Engineer: A phenylalanine sits beside a methionine on a helix flanked by loops. That is our site, on a cytochrome c domain-containing protein from Campylobacterales.

The target sequence is: MRKTVMISLLISASLFAADYSSVIEKPNASKIIKDDLLAKATVYTMPDGCITTDKDAIARGAYIFHNLNSNKASKKPPKGIVIKEGKTKQYGNCVACHNIEGAKGAGNIGPDLTGYKAMFIDSGVRDNQFVFQKIADPRIDNKNTDMTVNLTTKLFTTKEICEITSYVISIK

The starting minibinder, 77 residues long, is: MKYILTRSEVGELLKELVKRGYKIQEKIRHEEIRKKPSSNPLKIYREGGNYIVDVSEEEVEDAVQKLIDEGKIEEVR

Predicted starting complex, target first:
């Protein structure tokens, strides 16, 4: 994720980052604009009914978790995912960084989510709101996060984040 | 001492340690549990459906023993 994007992102590139910052000795309009394009870290309240055991909602959450976008997904989307004609729908590709039981070819940049419900939720060490917030805007928990900012950037809707959360928590 | 814990037993241990002031920190590929930043973290390794917990800190041994006494962790697995 490097949108902010076009880039310019203003350079890429370069990824990035840095920082900063390092670069603002000679004020640069594109650098300033880039920094201002990022919305501030935002706290969200998980809506009522967000977490569900509904199989269709969990299937949508799993699909978003395991796929990059509608052009690259090899399997048909589950019921309730709509792809507008001529448009590419973005998914999460969460598996690129998070292993989870049943994943094939998962990455390992982020924590393994296998057993998350049993270890963190059932024990009360974390709650469903923590997971929702982490997906919606992880910067609240970790200002240096490498995880995408999903709700604040409008990459995902609240409904989609609820579905992803329900999926993660459905894994035993 | 090494313990073999189920997922839910790990959950009970984490709950007890957080109650004792331990902090969970996200790291690349894993999470670490420690009370002070300078302390060696408790490390937990997944093996099949269970977890191996290598306990060296006395307070963590005490927490495990408390949970065994309470029937929340199996003494032998």
């Amino acid at each position: 994720m490097r949108k902010t994007v076009m880039i310019s992102l203003l350079i890429s590139a370069s990824l990035f980052a840095a920082d900063y910052s390092s670069v603002i000795e000679k004020p640069n309009a594109s650098k300033i604009i880039k920094d201002d394009l990022l919305a501030k870290a935002t706290v969200y309240t998980m809506p009522d009914g967000c977490i569900t055991t509904d199989k269709d909602a969990i299937a949508r959450g799993a699909y978003i978790f395991h796929n990059l976008n509608s052009n690259k997904a090899s399997k048909k989307p589950p019921k309730g995912i709509v792809i507008k004609e001529g448009k590419t729908k973005q998914y999460g590709n969460c598996v690129a960084c998070h292993n989870i039981e049943g994943a094939k070819g998962a990455g390992n940049i982020g924590p393994d989510l296998t057993g998350y419900k049993a270890m963190f939720i059932d024990s009360g060490v974390r709650d469903n709101q923590f997971v929702f917030q982490k997906i919606a805007d992880p910067r609240i928990d970790n200002k240096n996060t490498d995880m995408t900012v999903n709700l604040t950037t409008k990459l995902f809707t609240t409904k989609e984040i609820c579905e992803i959360t329900s999926y993660v928590i459905s894994i035993k | 001492m090494k313990y073999i814990l189920t997922r839910s037993e790990v959950g009970e241990l984490l709950k007890e340690l957080v109650k004792r002031g331990y902090k969970i920190q996200e790291k690349i590929r894993h999470e670490e549990i420690r009370k002070k930043p300078s302390s060696n973290p408790l490390k937990i390794y997944r093996e099949g459906g269970n977890y191996i917990v290598d306990v060296s800190e006395e307070e963590v041994e005490d927490a495990v023993q408390k949970l065994i006494d309470e029937g929340k962790i199996e003494e032998v697995r």

How do they meet?

Analyst: Every structure and binding outcome here is computed, not measured. The binder's first helix lays Val10 against target Met119 and Leu14 against target Phe120. Around them, binder Arg7, Glu31 and Arg46 form salt bridges with target Glu101, Arg126 and Asp112, respectively. Any residue we number above 77 belongs to the target. The starting design is our reference until a mutant outranks it.

Engineer: Does the mutant with Arg7 to Leu and Lys19 to Glu retain, exceed or fall short of the reference's binding?

Analyst: It is predicted to fall short. Both positions are on the first helix. Arg7 pairs with target Glu101, rests against Gly115 and Lys172, and hydrogen bonds to the Lys172 backbone, while Lys19 has no lasting contact. The mutant cannot be placed reliably. Losing arginine's polar contacts is a plausible cause, but this pair doesn't separate the two mutations.

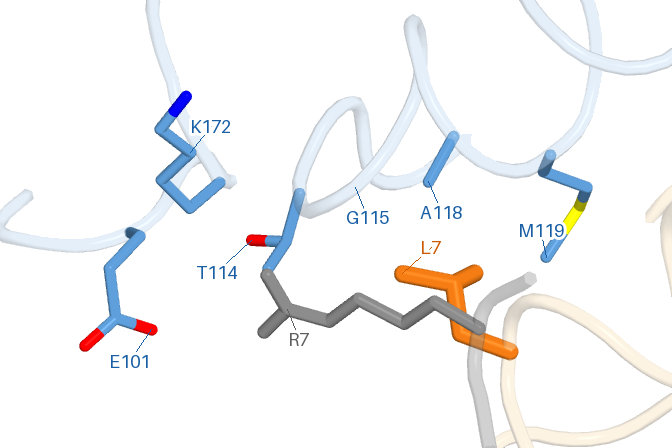
Arg7 to Leu, with the old side chain gray, the new one orange, and target residues including Glu101, Gly115 and Lys172 blue. These views use one predicted model apiece and draw its polar contacts as dashes; the description keeps to bonds found in a majority of the models.

Engineer: After Gly11 to Val and Arg29 to His, does the binder bind more or less avidly?

Analyst: Less avidly, the prediction suggests, with no dependable bound arrangement. Gly11, on the first helix, grazes target Ala118, Met119, Ser123 and Val125, and Arg29, in a loop, leans on target Asn108. A branched valine may crowd the helix, though either mutation could be responsible.

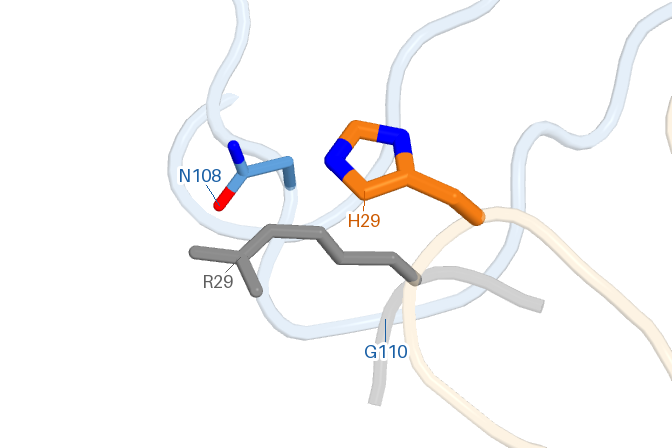
Arg29 to His, with target Asn108 and Gly110.

Engineer: Is Gly11 to His alone predicted to strengthen or weaken binding?

Analyst: To weaken it, and again no clear binding position emerges. Glycine has only a hydrogen for a side chain, so I infer that it lets the helix approach target Ala118 and Met119 more closely than a histidine ring allows.

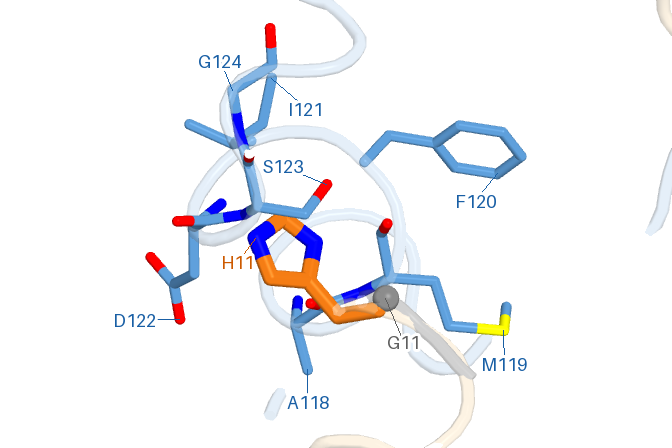
Gly11 to His, laid onto the reference pose, with target Ala118, Met119 and Ser123.

Engineer: How do Gly11 to Phe and Glu31 to Trp together affect the bound state?

Analyst: The modelled bound state is destabilised, and its geometry is uncertain. Tryptophan replaces a third-strand glutamate that touches target Pro111 and pairs with Arg126, which may contribute. Still, valine, histidine and phenylalanine at position 11 all appear in poorer mutants, consistent with a lack of room.

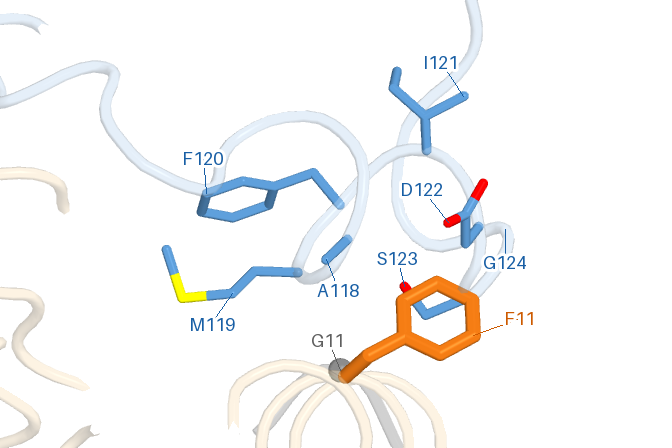
Gly11 to Phe, overlaid on the reference pose, with target residues Ala118 through Gly124.

Engineer: Is binding enhanced by Lys15 to Trp?

Analyst: No, it is predicted to diminish. Lys15, a helical turn beyond Gly11, lies against target Ser123. A flexible, charged side chain may suit that polar spot better than a bulky ring, but without a trustworthy mutant structure, the contacts can't settle it.

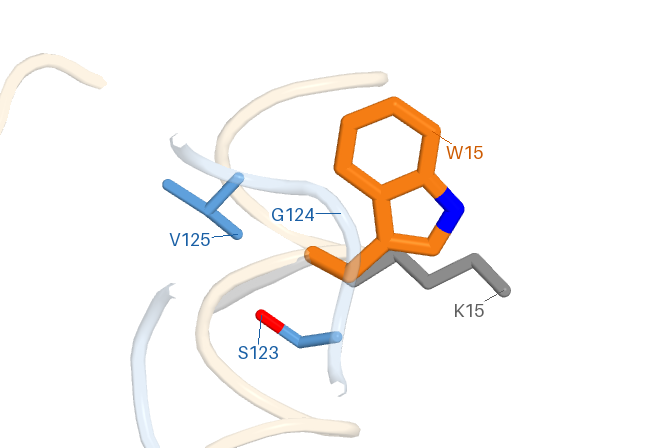
Lys15 to Trp, placed on the reference pose, with target Ser123, Gly124 and Val125.

Engineer: Would the binder bind better or worse after Leu14 to Ile and Arg29 to Thr?

Analyst: Neither; predicted binding is similar. Isoleucine keeps the helix's hydrophobic contact with target Phe120 and adds Val125. Threonine only skims the target loop from Asn108 to Pro111, and binder Tyr51 gains a hydrogen bond to the Thr114 backbone. The mutations may be harmless or may offset each other. The starting design remains the reference.

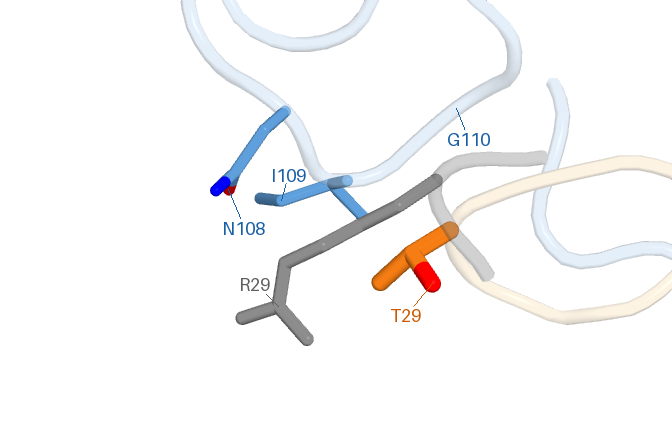
Arg29 to Thr, with target Asn108, Ile109 and Gly110.

Engineer: Does Ile28 to Ser retain, exceed or fall short of the reference's binding?

Analyst: It exceeds it in the prediction and is carried forward. In this binder loop, isoleucine brushes target Asn108 and Ile109, and serine just as lightly reaches Gly110 and Pro111 too. The binder shifts: Ile24 meets target Phe120, Tyr51 hydrogen bonds to the Thr114 backbone, and Arg29 comes off Asn108. A small polar residue probably lets the whole binder settle more favorably.

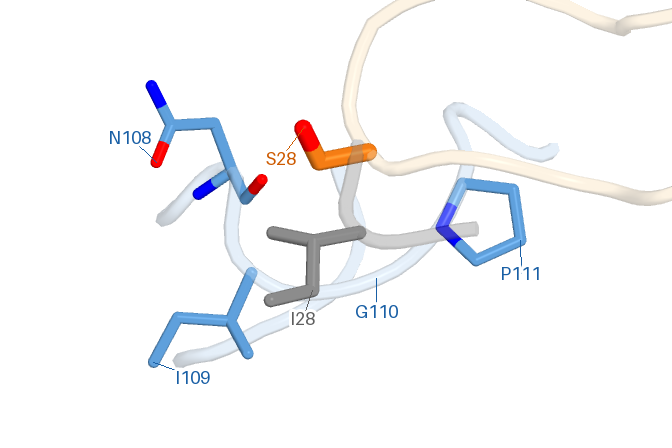
Ile28 to Ser, with the old binder laid onto the new pose beside target Asn108 through Pro111.

Engineer: After Glu31 to Ile, does it bind more or less avidly?

Analyst: Far more avidly, by prediction, so this becomes the reference. In the Ser28 design, Glu31 lies against target Phe120, an awkward neighbour for a carboxylate that prefers water. Isoleucine covers both Met119 and Phe120. The binder moves again, and its Glu26 leaves the like-charged target Asp141 and meets Phe120, while Ile24 loses that contact. Replacing an acid with hydrocarbon on this hydrophobic patch likely explains much of the gain.

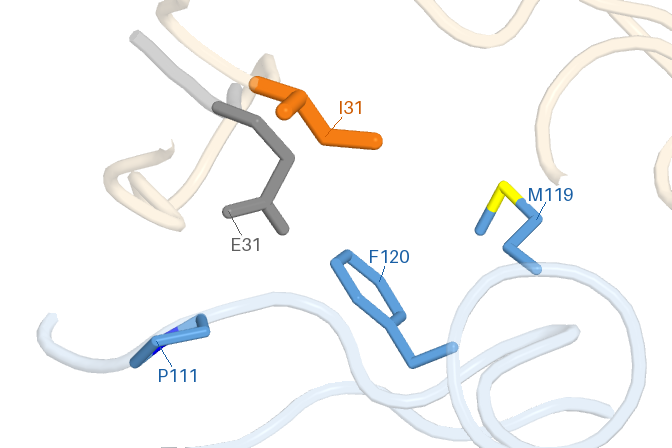
Glu31 to Ile, with target Pro111, Met119 and Phe120.

Engineer: Is Glu26 to Gln predicted to strengthen or weaken binding?

Analyst: Neither; predicted binding stays about the same, and the reference keeps glutamate. From the second strand, Glu26 now sits against target Pro111 and Phe120 and forms a salt bridge with Arg126. Glutamine preserves the packing without the bridge, suggesting that shape matters more than charge here.

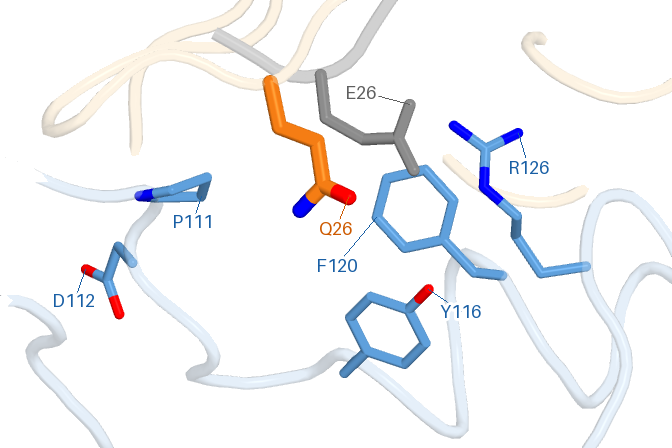
Glu26 to Gln, with target Pro111, Phe120 and Arg126.

Engineer: How would you characterise the impact of Arg7 to Tyr with Ser28 to Thr?

Analyst: The computed bound state is destabilised. Tyrosine contacts target Thr114, Gly115 and Met119 but gives up the Glu101 salt bridge and the Lys172 hydrogen bond. Threonine still touches target Asn108, yet lacks the hydrogen bond to its backbone that Ser28 makes in this reference. Binder Tyr51 also loses its bond to Thr114. Either mutation could account for the decline.

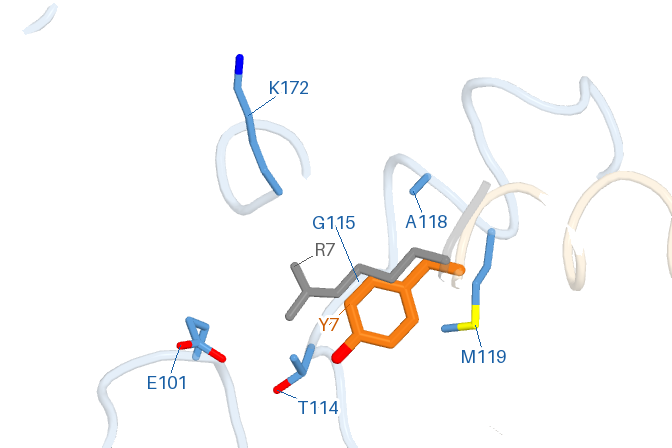
Arg7 to Tyr, with target Glu101, Thr114, Gly115, Met119 and Lys172.

Engineer: Is binding enhanced by Arg7 to Leu on its own?

Analyst: No, predicted binding is diminished. Leucine nestles against target Gly115, Ala118 and Met119, but its side chain can form neither a salt bridge nor a hydrogen bond. Binder Ile31 also loses Phe120, and Arg46 and Tyr51 lose their interactions with Thr114. Hydrophobic packing apparently cannot replace arginine's long, charged reach.

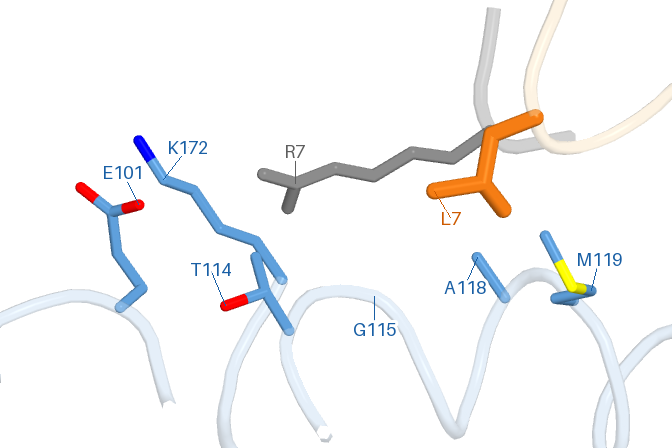
Arg7 to Leu, with target Glu101, Gly115, Ala118, Met119 and Lys172.

Engineer: Would it bind better or worse after Ser8 to Gln and Ile31 to Lys?

Analyst: Better, as modelled, and both mutations join the reference. On the first helix, Ser8 hardly reaches target Ala118, whereas the longer glutamine rests on it. Lys31 keeps the contacts with Met119 and Phe120, presumably through its hydrocarbon stem, and binder Ile24 returns to Phe120. Neither mutation can take sole credit, but position 31 evidently tolerates a positive tip.

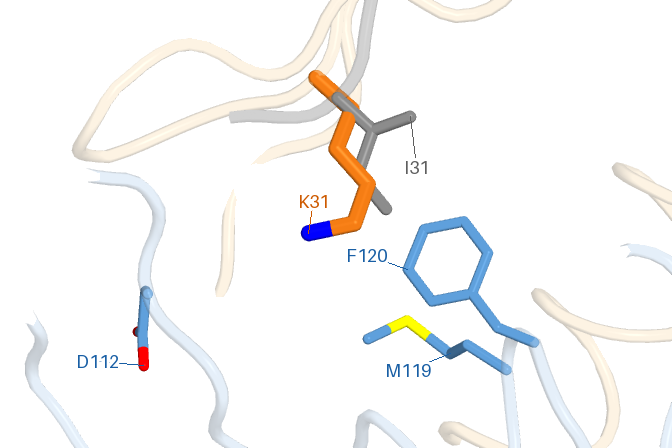
Ile31 to Lys, with target Asp112, Met119 and Phe120.

Engineer: Does Arg7 to His with Arg29 to Ser retain, exceed or fall short of that binding?

Analyst: It is expected to fall short. Histidine touches target Thr114 and Gly115 but misses Glu101 and Lys172. Arg29 only grazes Asn108, and serine has no consistent contact. The binder shifts, gaining some contacts, such as Leu14 with Met119, but losing others, including Lys15 with Ser123 and Ile24 with Phe120. Given the leucine result, position 7 is the likelier cause.

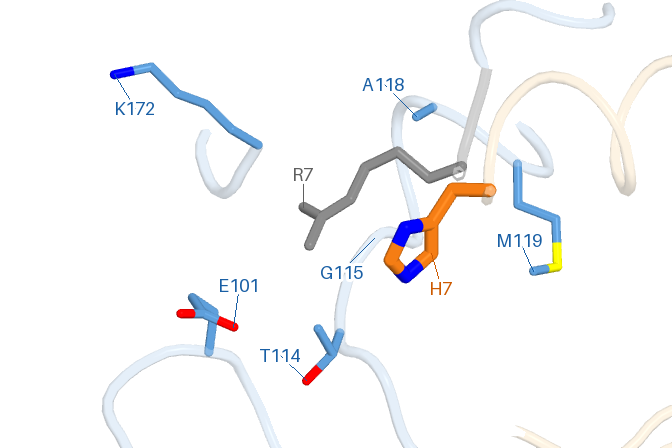
Arg7 to His, with target Glu101, Thr114, Gly115 and Lys172.

Engineer: After Ile24 to Pro, does it bind more or less avidly?

Analyst: Far less avidly, according to the prediction. Ile24 presses on target Phe120 from the second strand, whereas proline only skirts Phe120, Val125 and Arg126. The binder repositions, and despite new contacts elsewhere, Ser28 loses its packing against Asn108 and its backbone hydrogen bond with the Asp112 backbone. Proline lacks an amide hydrogen and restricts the chain, so it may distort the strand and the following loop.

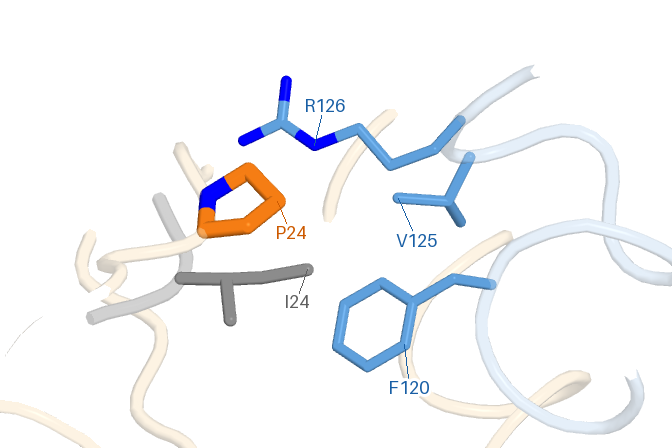
Ile24 to Pro, with target Phe120, Val125 and Arg126.

Engineer: Is Arg46 to Asn predicted to strengthen or weaken binding?

Analyst: Predicted to weaken it. Arg46 extends from the fourth strand to pair with target Asp112 and lie along Thr114. Asparagine scarcely reaches either, probably because it is both shorter and neutral.

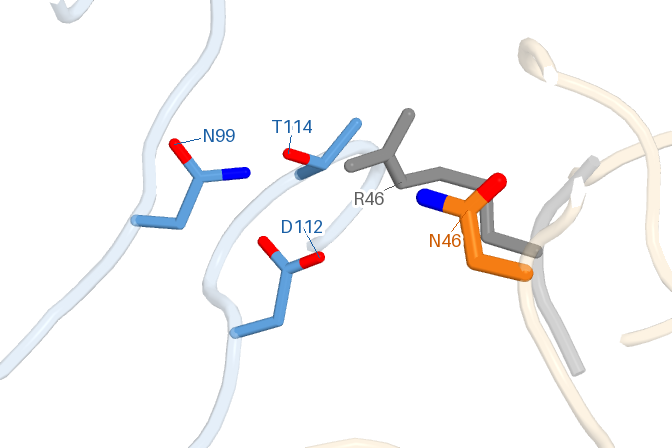
Arg46 to Asn, with target Asn99, Asp112 and Thr114.

Engineer: Which design ranks highest overall?

Analyst: The one carrying Ser8 to Gln, Ile28 to Ser and Glu31 to Lys. Its predicted binding is far better than the start's, and its interface is modelled with confidence.

Its sequence is: MKYILTRQEVGELLKELVKRGYKIQEKSRHKEIRKKPSSNPLKIYREGGNYIVDVSEEEVEDAVQKLIDEGKIEEVR

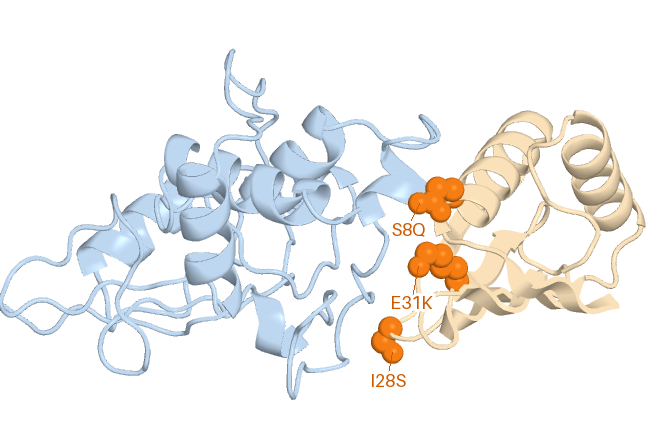
The whole final complex, with the target pale blue, the binder pale orange and the side chains that differ from the start as orange spheres.

Engineer: So what does this target want from a binder?

Analyst: The predictions favor hydrocarbon over target Met119 and Phe120, supplied by binder Val10, Leu14, Ile24, Tyr51 and either isoleucine or lysine at position 31. Around that patch, they favor arginines at 7 and 46 for target Glu101 and Asp112, and a small serine at 28 that hydrogen bonds to the target loop. Position 26 accepts glutamate or glutamine, and glutamine at 8 fits against target Ala118, at least alongside Lys31.

They argue against bulk at Gly11, tryptophan at 15, proline at 24, glutamate at 31, and trading Arg7 or Arg46 for a neutral side chain.